# Mutating a nanobody against the toxin RelE

The target is the bacterial addiction module toxin RelE: MMSEKRFRLIYDTEFIAQLKAIERKHHALIRNVIETQLSYEPDTETRNRKLLNPPTAFGARWELRFGNKNQFRIFYSTYPETAEVRILAIGVKHRERLYIGGKEVKI

The starting nanobody, numbered sequentially rather than by an antibody scheme: QLQLVESGGGLVQAGGSMRLSCAASGSDEDYYAGWHRQAPGKQRELVAAIVYGFYGVDDSVKGRFTISRDNTKNTVYLQMNSLKVEDTAVYYCARYDDSEDGARDYWGQGTQVTVSS

Modelled complex:
Amino acid sequence: MMSEKRFRLIYDTEFIAQLKAIERKHHALIRNVIETQLSYEPDTETRNRKLLNPPTAFGARWELRFGNKNQFRIFYSTYPETAEVRILAIGVKHRERLYIGGKEVKI
Amino acid sequence: QLQLVESGGGLVQAGGSMRLSCAASGSDEDYYAGWHRQAPGKQRELVAAIVYGFYGVDDSVKGRFTISRDNTKNTVYLQMNSLKVEDTAVYYCARYDDSEDGARDYWGQGTQVTVSS
């Protein structure tokens, strides 16, 4: 019996800074979802994890959607050779617009 | 009212280690804290950050610097190992607090770190 390959989660400083724009009450959910969804098989498309093509300007190749009415977006990239996931940014959807660090962006 | 007290800076030889501390008088366990640095003639840059259960360091110091928090002392630390001359800068503790009187960024006065060859 062999368990799944576990990926190490590496948080970019920009992701950490962007959490300032997200209310504290959501931080535990964000942590739990990242850990449960990205520690194993982070590079497998699911209902909530989608490959981005082209990658974002800040280098993210994947997006994870979650939260009430899919309001949150985690932008990340995977490195299977070293079993690492780099968490690059977090965004919030509000009225069909995406905000990263409190600023509207186009992805 | 949040007040920040920085300590730990000074002179150290290359290859050495140093720990900076940033103690706060008020408390909120899930606060954002960051360490920034500014070398002469350079822009201030974010070196390490921690909020809630998330922490990270800039690529330029990865593997050498570690940020941590002791909530019982309401203190954030920057452990700096394998120091290089290019790490010479004034280091600033920053803290974001969105309690009581609205959201605010608080900054320490800065502490000089000098790495000699």

Nothing here comes from the bench, as all structures and effects on binding are computed predictions.

## Step 1: Y52I

The binder's Tyr52, in CDR2, rests against His27 and Ala28 of the target. If it becomes isoleucine, the nanobody is predicted to bind far more weakly.

The mutant cannot be placed on RelE with confidence, so there are no new contacts to interpret. A branched, purely hydrophobic side chain may suit this spot poorly. The starting design stays.

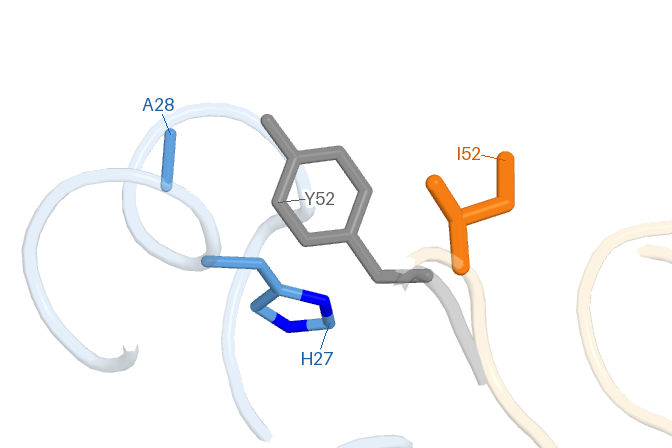
Y52I beside target His27 and Ala28, with the old side chain in gray, the new one in orange and target residues in blue. Throughout, dashed lines are the polar contacts of just the one model drawn; a bond that most other predictions lack is treated as absent in the text.

## Step 2: V51I/Y52D

In CDR2, Val51 touches target Ile16 and Leu19, while Tyr52 meets His27 and Ala28. The V51I/Y52D variant should, by prediction, bind far more tightly than the starting design, and both mutations are carried forward.

Ile51 keeps valine's contacts and also reaches target Lys20 and His27. Asp52 forms a salt bridge with Arg24, a hydrogen bond to His27 and a backbone hydrogen bond with Arg31. Fuller hydrophobic packing and an acid facing a basic surface are both plausible benefits, but their contributions cannot be separated.

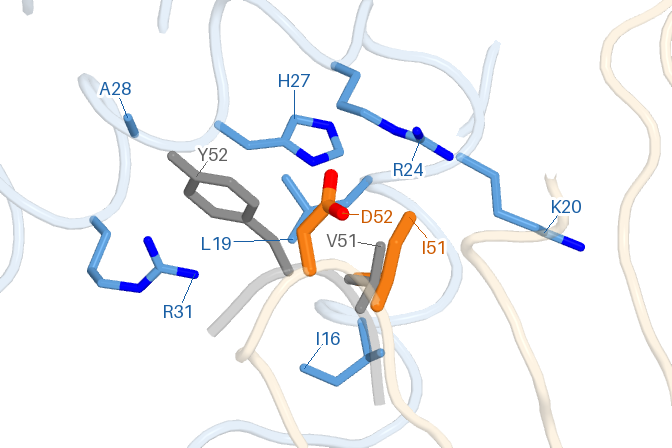
V51I/Y52D with target Ile16, Leu19, Lys20, Arg24, His27, Ala28 and Arg31.

## Step 3: Y31W

Tyr31 in CDR1 lies against target Arg24. In the model, Y31W appears to impair binding relative to the best design so far, and it is dropped.

Trp31 touches both Arg24 and His27, and binder Phe54 also picks up His27. However, binder Asp105 loses its salt bridge to target Lys20. Accommodating the larger ring may cost more than the added contacts return.

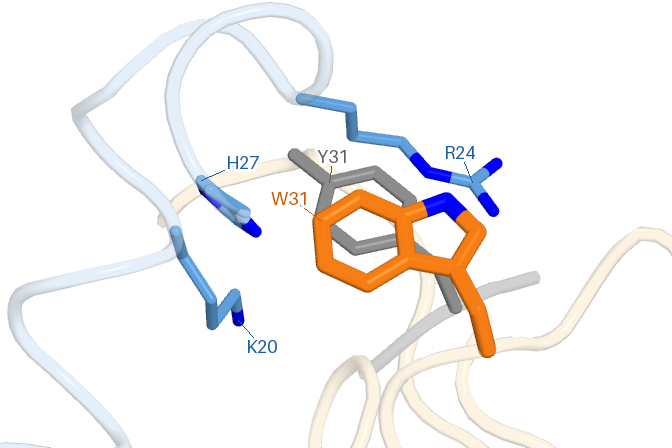
Y31W near target Lys20, Arg24 and His27.

## Step 4: Y96F

Tyr96 in CDR3 leans on target Lys20, and Y96F removes only its hydroxyl. The predicted outcome is a gain of affinity, making this the best design so far.

Phe96 leans on the same lysine, so the contacts alone don't explain the gain. Lysine has a long hydrocarbon stem, and a plain ring may lie along it without the cost of partly burying a polar group.

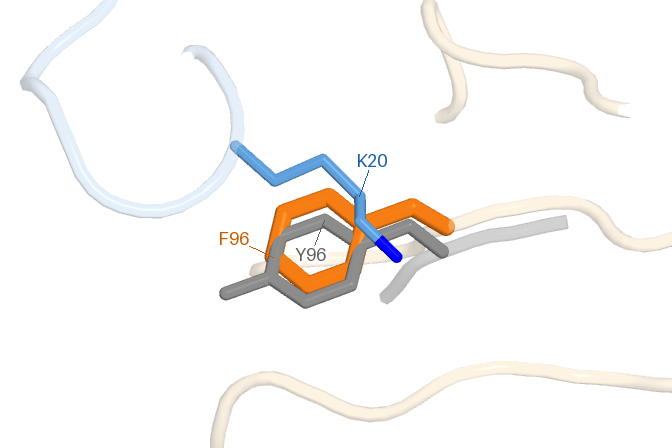
Y96F next to target Lys20.

## Step 5: Y31S

Y31S takes away the CDR1 ring that sits against target Arg24. As for the consequences, predicted binding holds at about the same level.

Ser31 only grazes Arg24, which suggests that the ring's contact is worth little. With nothing gained, Tyr31 stays.

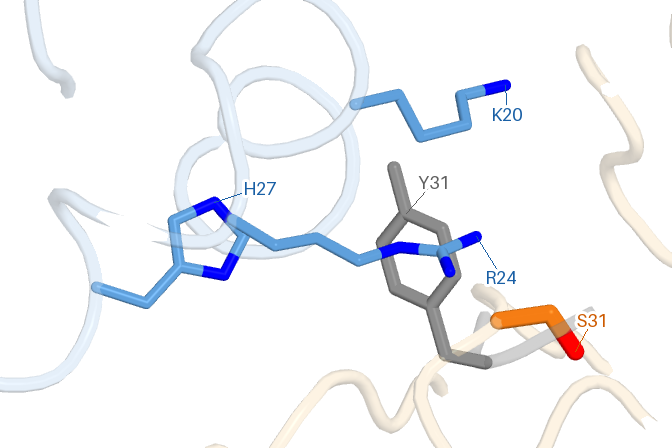
Y31S with target Lys20, Arg24 and His27.

## Step 6: Y32E

Tyr32 in CDR1 covers Ile16, Ala17 and Lys20 on a target helix. The computed binding verdict on Y32E is much worse, so the tyrosine remains.

Glu32 makes a salt bridge to Lys20 but gives up the ring's packing, and binder Phe96 and Asp105 both lose their hold on that lysine. New contacts elsewhere, with target Ile10, Tyr11 and Ile16, don't compensate. This position probably needs a broad nonpolar face more than a matching charge.

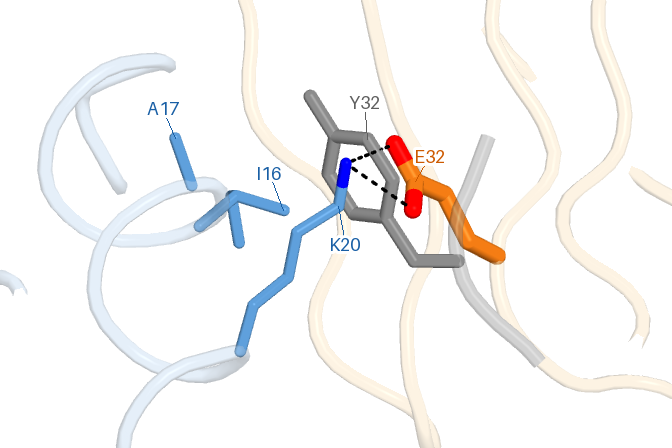
Y32E alongside target Ile16, Ala17 and Lys20.

## Step 7: D105A

Asp105 in CDR3 forms a salt bridge with target Lys20. If it is cut back to alanine, the nanobody is expected to bind less strongly, and the mutation is not kept.

Ala105 makes no lasting contact with RelE. The missing charge pair is the simplest explanation.

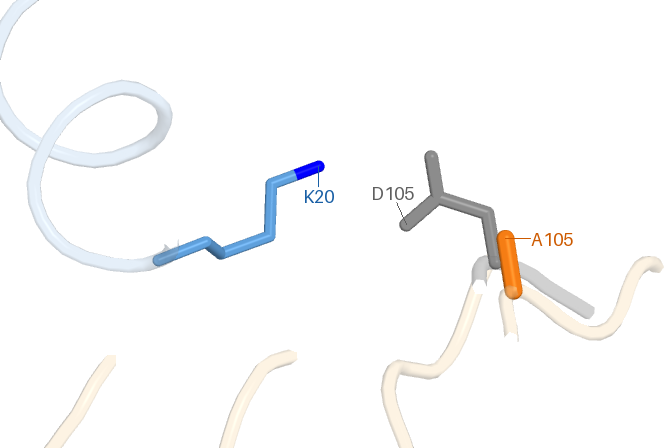
D105A and target Lys20.

## Step 8: A49V

Ala49 in CDR2 sets its methyl group against target Ile16. According to the model, the A49V variant should bind far less tightly than the best design so far. Alanine stays.

Val49 touches Thr13 as well as Ile16, and binder Phe54 gains Ile16, but binder Tyr32 loses both Ile16 and Ala17. The likely problem is crowding, with the extra bulk prying a useful ring off the helix.

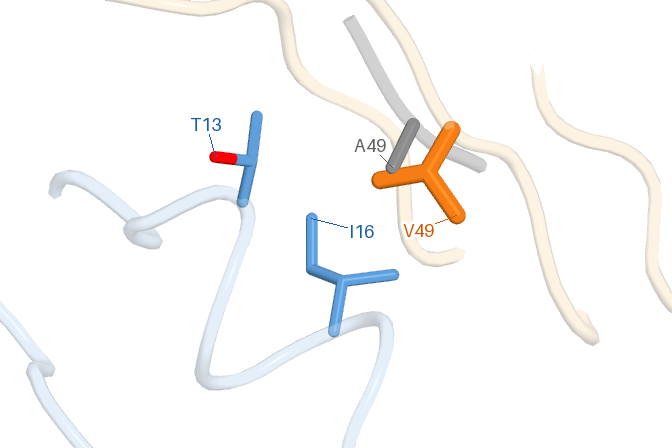
A49V beside target Thr13 and Ile16.

## Step 9: Y31D/G53L

The binder's Tyr31 contacts target Arg24, and Gly53 in CDR2 just brushes target Arg31. Y31D/G53L appears to have essentially no effect on predicted binding, so neither mutation is adopted.

Asp31 forms a salt bridge with Arg24, and Leu53 lies along Arg31. Meanwhile, binder Asp52 switches its salt bridge from Arg24 to Arg31 and loses its hydrogen bond to His27. This looks like a reshuffling of interactions with no net benefit.

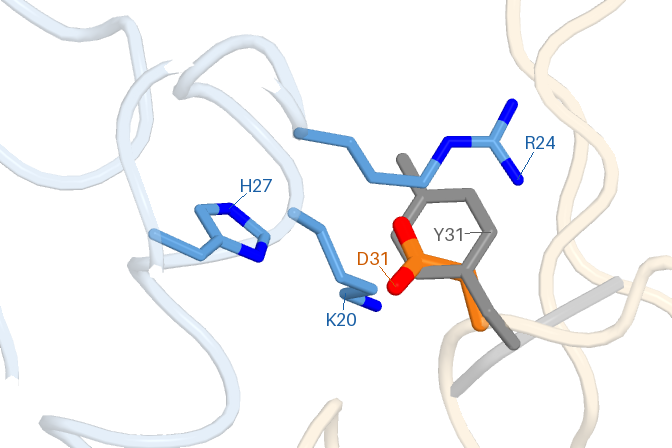
Y31D with target Lys20, Arg24 and His27.

## Step 10: D58F

Asp58 in CDR2 has only a glancing contact with target Thr13. For D58F, the prediction is a large loss of affinity, and aspartate is retained.

Phe58 hardly reaches Thr13 either. Binder Phe54 gains target Ile16, but Tyr32 loses target Ala17, and Asp59 ends up near the like charge of target Asp12. The damage may be indirect, through a shift in how the nanobody sits.

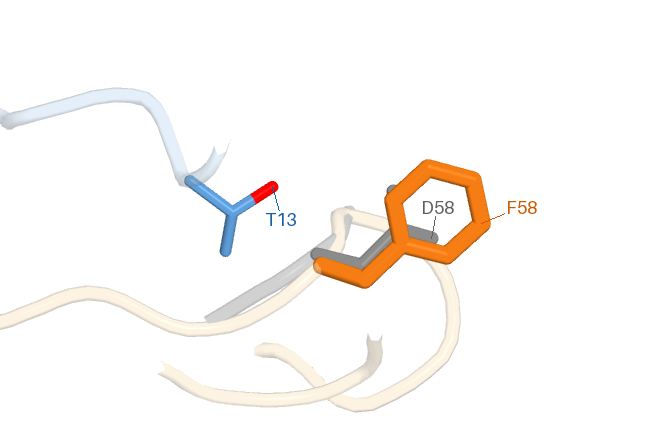
D58F near target Thr13.

## Step 11: F96Q

F96Q replaces the CDR3 ring on target Lys20 with a flexible amide. Here the modelled consequence is that binding worsens, so Phe96 stays.

Gln96 still touches Lys20, and binder Glu29 and Asp98 gain salt bridges to target Arg24, while Tyr32 loses target Ile16. Both glutamine and tyrosine trail phenylalanine, which points to a preference for a nonpolar side chain here.

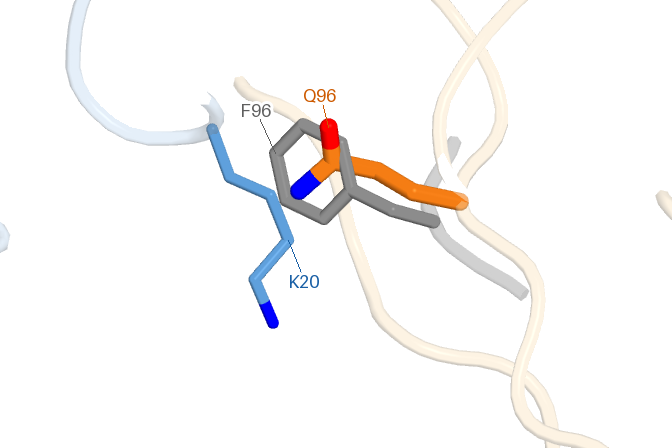
F96Q beside target Lys20.

## Step 12: Y31N

Y31N puts a small amide where the binder's Tyr31 meets target Arg24. The verdict on predicted binding is steady, and the design is left as it is.

Asn31 keeps the Arg24 contact. As with serine, an aromatic ring seems unnecessary at this position.

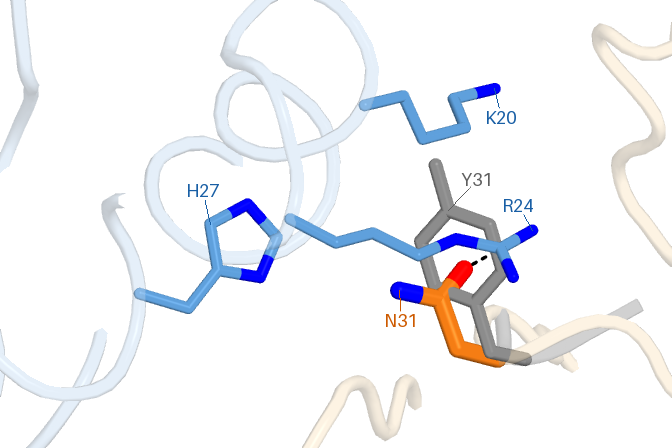
Y31N alongside target Lys20, Arg24 and His27.

## Step 13: D52Q/G53T

Asp52 engages target Arg24, His27 and Arg31, while its CDR2 neighbor Gly53 scarcely meets Arg31. With D52Q/G53T, the nanobody is predicted to bind about as strongly as before. The pair is not carried forward.

Gln52 keeps a hydrogen bond to His27 but has no salt bridge. Thr53 hydrogen-bonds to Arg31, including through the backbone, and binder Asp98 pairs with Arg24. The charge at position 52 seems replaceable when other polar contacts fill in.

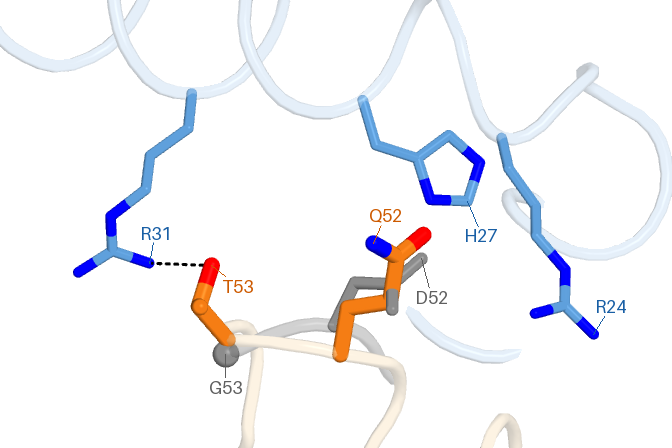
D52Q/G53T with target Arg24, His27 and Arg31.

## Step 14: D105Y

D105Y exchanges the CDR3 acid paired with target Lys20 for a neutral aromatic residue. This variant is expected to bind less tightly than the best design so far, and it is set aside.

Tyr105 lies against Lys20 and hydrogen-bonds to it. Taken with the alanine result, this suggests that the negative charge is what matters.

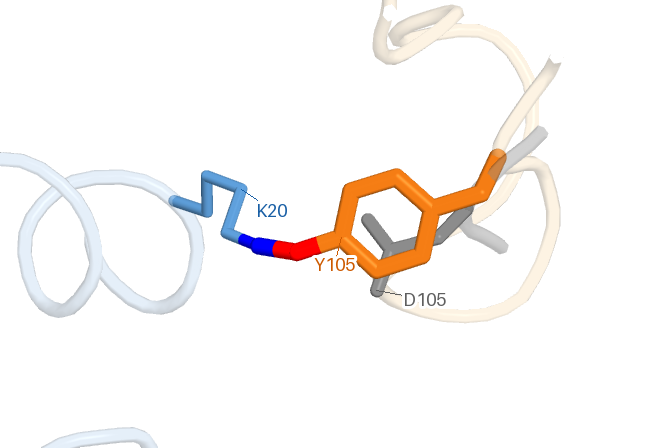
D105Y next to target Lys20.

## Step 15: A49S

A49S adds a hydroxyl to the small CDR2 side chain facing target Ile16. It appears to weaken binding in the model, so Ala49 remains.

Ser49 keeps the Ile16 contact and hydrogen-bonds to the backbone of target Thr13, while binder Phe54 also reaches Ile16. That bond may not repay the cost of stripping water from a hydroxyl. Given the valine result, the site seems to favor a residue that is both small and nonpolar.

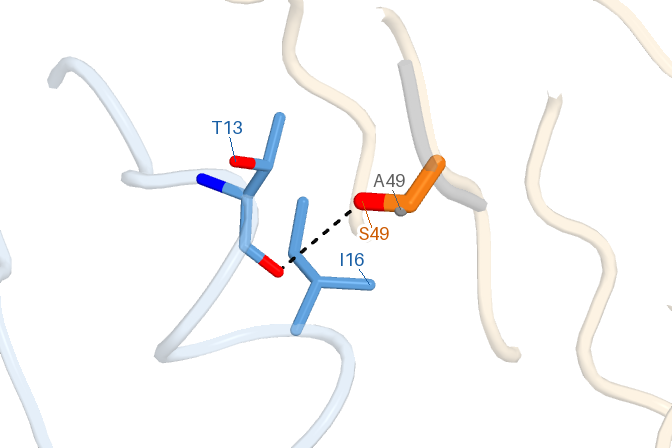
A49S with target Thr13 and Ile16.

## Step 16: F54W/F96Y

Phe54 in CDR2 nestles among target Tyr11, Phe15, Leu19, Ile30 and Arg31, and Phe96 rests on Lys20. The predicted result of F54W/F96Y is a large drop in affinity, and both phenylalanines stay.

Trp54 keeps those partners and adds Ile16, while Tyr96 still meets Lys20. Position 96 reverts to a residue that fared worse earlier, so tryptophan cannot be assigned the whole loss, though it may be too large for this hydrophobic patch.

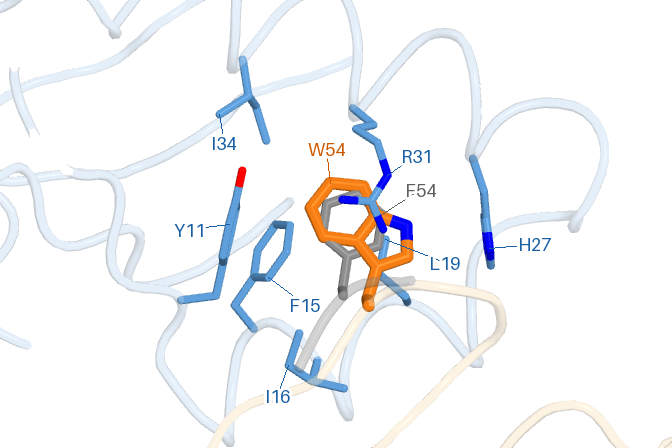
F54W among target Tyr11, Phe15, Ile16, Leu19, His27, Arg31 and Ile34.

## Step 17: Y55I

Tyr55 in CDR2 only skims target Tyr11 and Ile16. When it becomes isoleucine, computed binding holds roughly level, and the mutation is not taken up.

Ile55 is just as peripheral, which probably explains the tolerance. Binder Phe54 gains target Ile16 and Tyr32 loses target Ala17, so those shifts, also seen in poorer variants, need not be harmful in themselves.

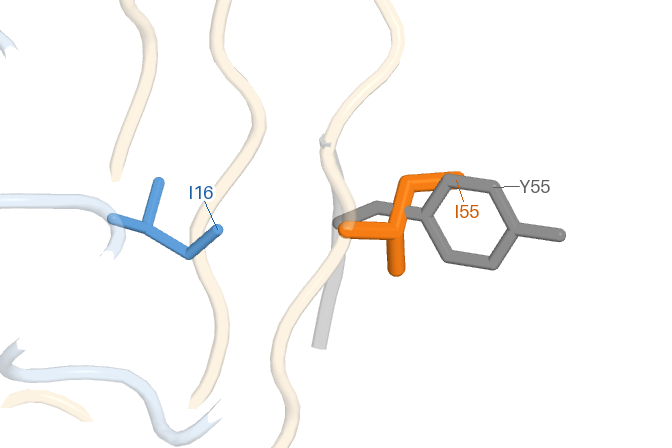
Y55I near target Ile16.

## Step 18: I51E/D52W

In CDR2, Ile51 contacts target Ile16, Leu19, Lys20 and His27, and Asp52 bonds with Arg24, His27 and Arg31. The modelled verdict on I51E/D52W is much weaker binding, and the pair is discarded.

Glu51 gains a salt bridge to Arg24 and a hydrogen bond to His27 but leaves Ile16 and Lys20. Trp52 lies against Ala28 and Arg31 with none of aspartate's polar bonds. A charge beside hydrophobic residues, the lost bonds or both could be responsible.

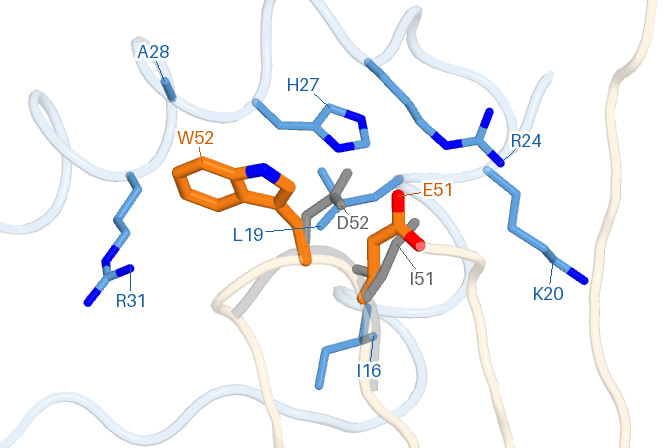
I51E/D52W with target Ile16, Leu19, Lys20, Arg24, His27, Ala28 and Arg31.

## Step 19: D52L/V57N

Asp52 makes its polar contacts with target Arg24, His27 and Arg31, while Val57, also in CDR2, lightly touches Thr13. If the binder carries D52L/V57N, it is predicted to bind far less strongly. Neither mutation is kept.

Leu52 touches Arg24 and His27 without bonding to them, and Asn57 only brushes target Tyr11, Asp12 and Thr13. Among other shifts, binder Asp59 approaches the like-charged Asp12. Losing polarity at position 52 is a plausible cause, in line with Y52I, but V57N may contribute.

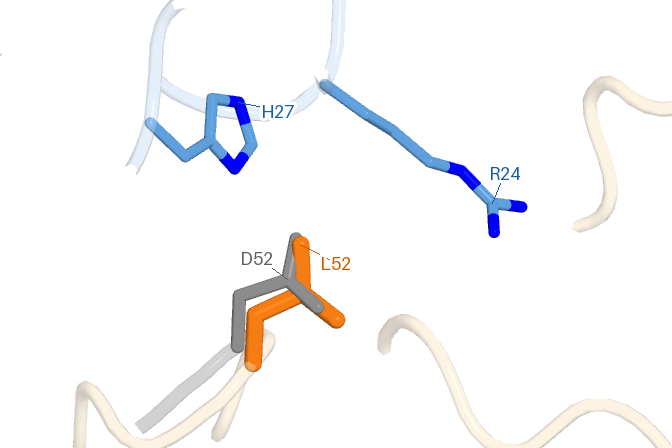
D52L beside target Arg24 and His27.

## The final design

The best design overall carries V51I/Y52D/Y96F. It has a confidently modelled interface and is predicted to bind far better than the starting nanobody.

Its sequence is: QLQLVESGGGLVQAGGSMRLSCAASGSDEDYYAGWHRQAPGKQRELVAAIIDGFYGVDDSVKGRFTISRDNTKNTVYLQMNSLKVEDTAVYYCARFDDSEDGARDYWGQGTQVTVSS

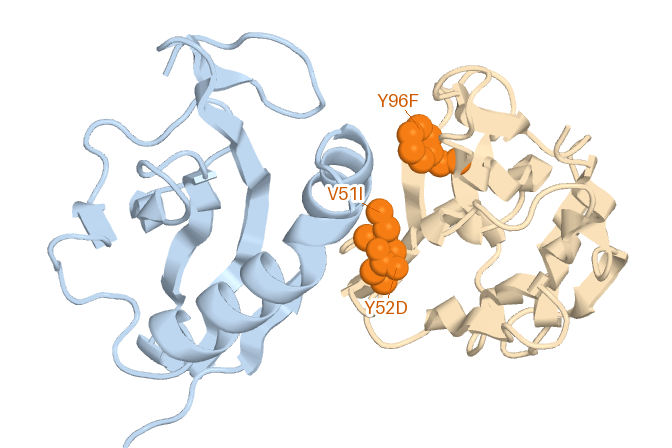
The final complex, with RelE in pale blue, the nanobody in pale orange and the V51I/Y52D/Y96F side chains as orange spheres.

## What RelE wants from a binder

The predictions favor snug hydrophobic packing around target Ile16 and Leu19. The binder supplies it with an aromatic Tyr32, a small Ala49, an aliphatic Ile51 and Phe54, which extends to target Tyr11, Phe15 and Ile30.

The target's basic residues call for specific partners. Lys20 is best served by a nonpolar ring at binder position 96 and an acid at 105. Arg24, His27 and Arg31 favor a hydrogen-bonding residue at 52, either aspartate or glutamine accompanied by Thr53. Binder positions 31 and 55 look more forgiving, apart from tryptophan at 31.

The predictions argue against extra bulk or polarity at 49, glutamate at 32, phenylalanine at 58, isoleucine at 52 and loss of the charge at 105. Glutamate at 51, leucine or tryptophan at 52, tryptophan at 54 and asparagine at 57 are suspect, though seen only in double mutants. A new salt bridge or hydrogen bond does not by itself improve predicted binding, so always check what it displaces.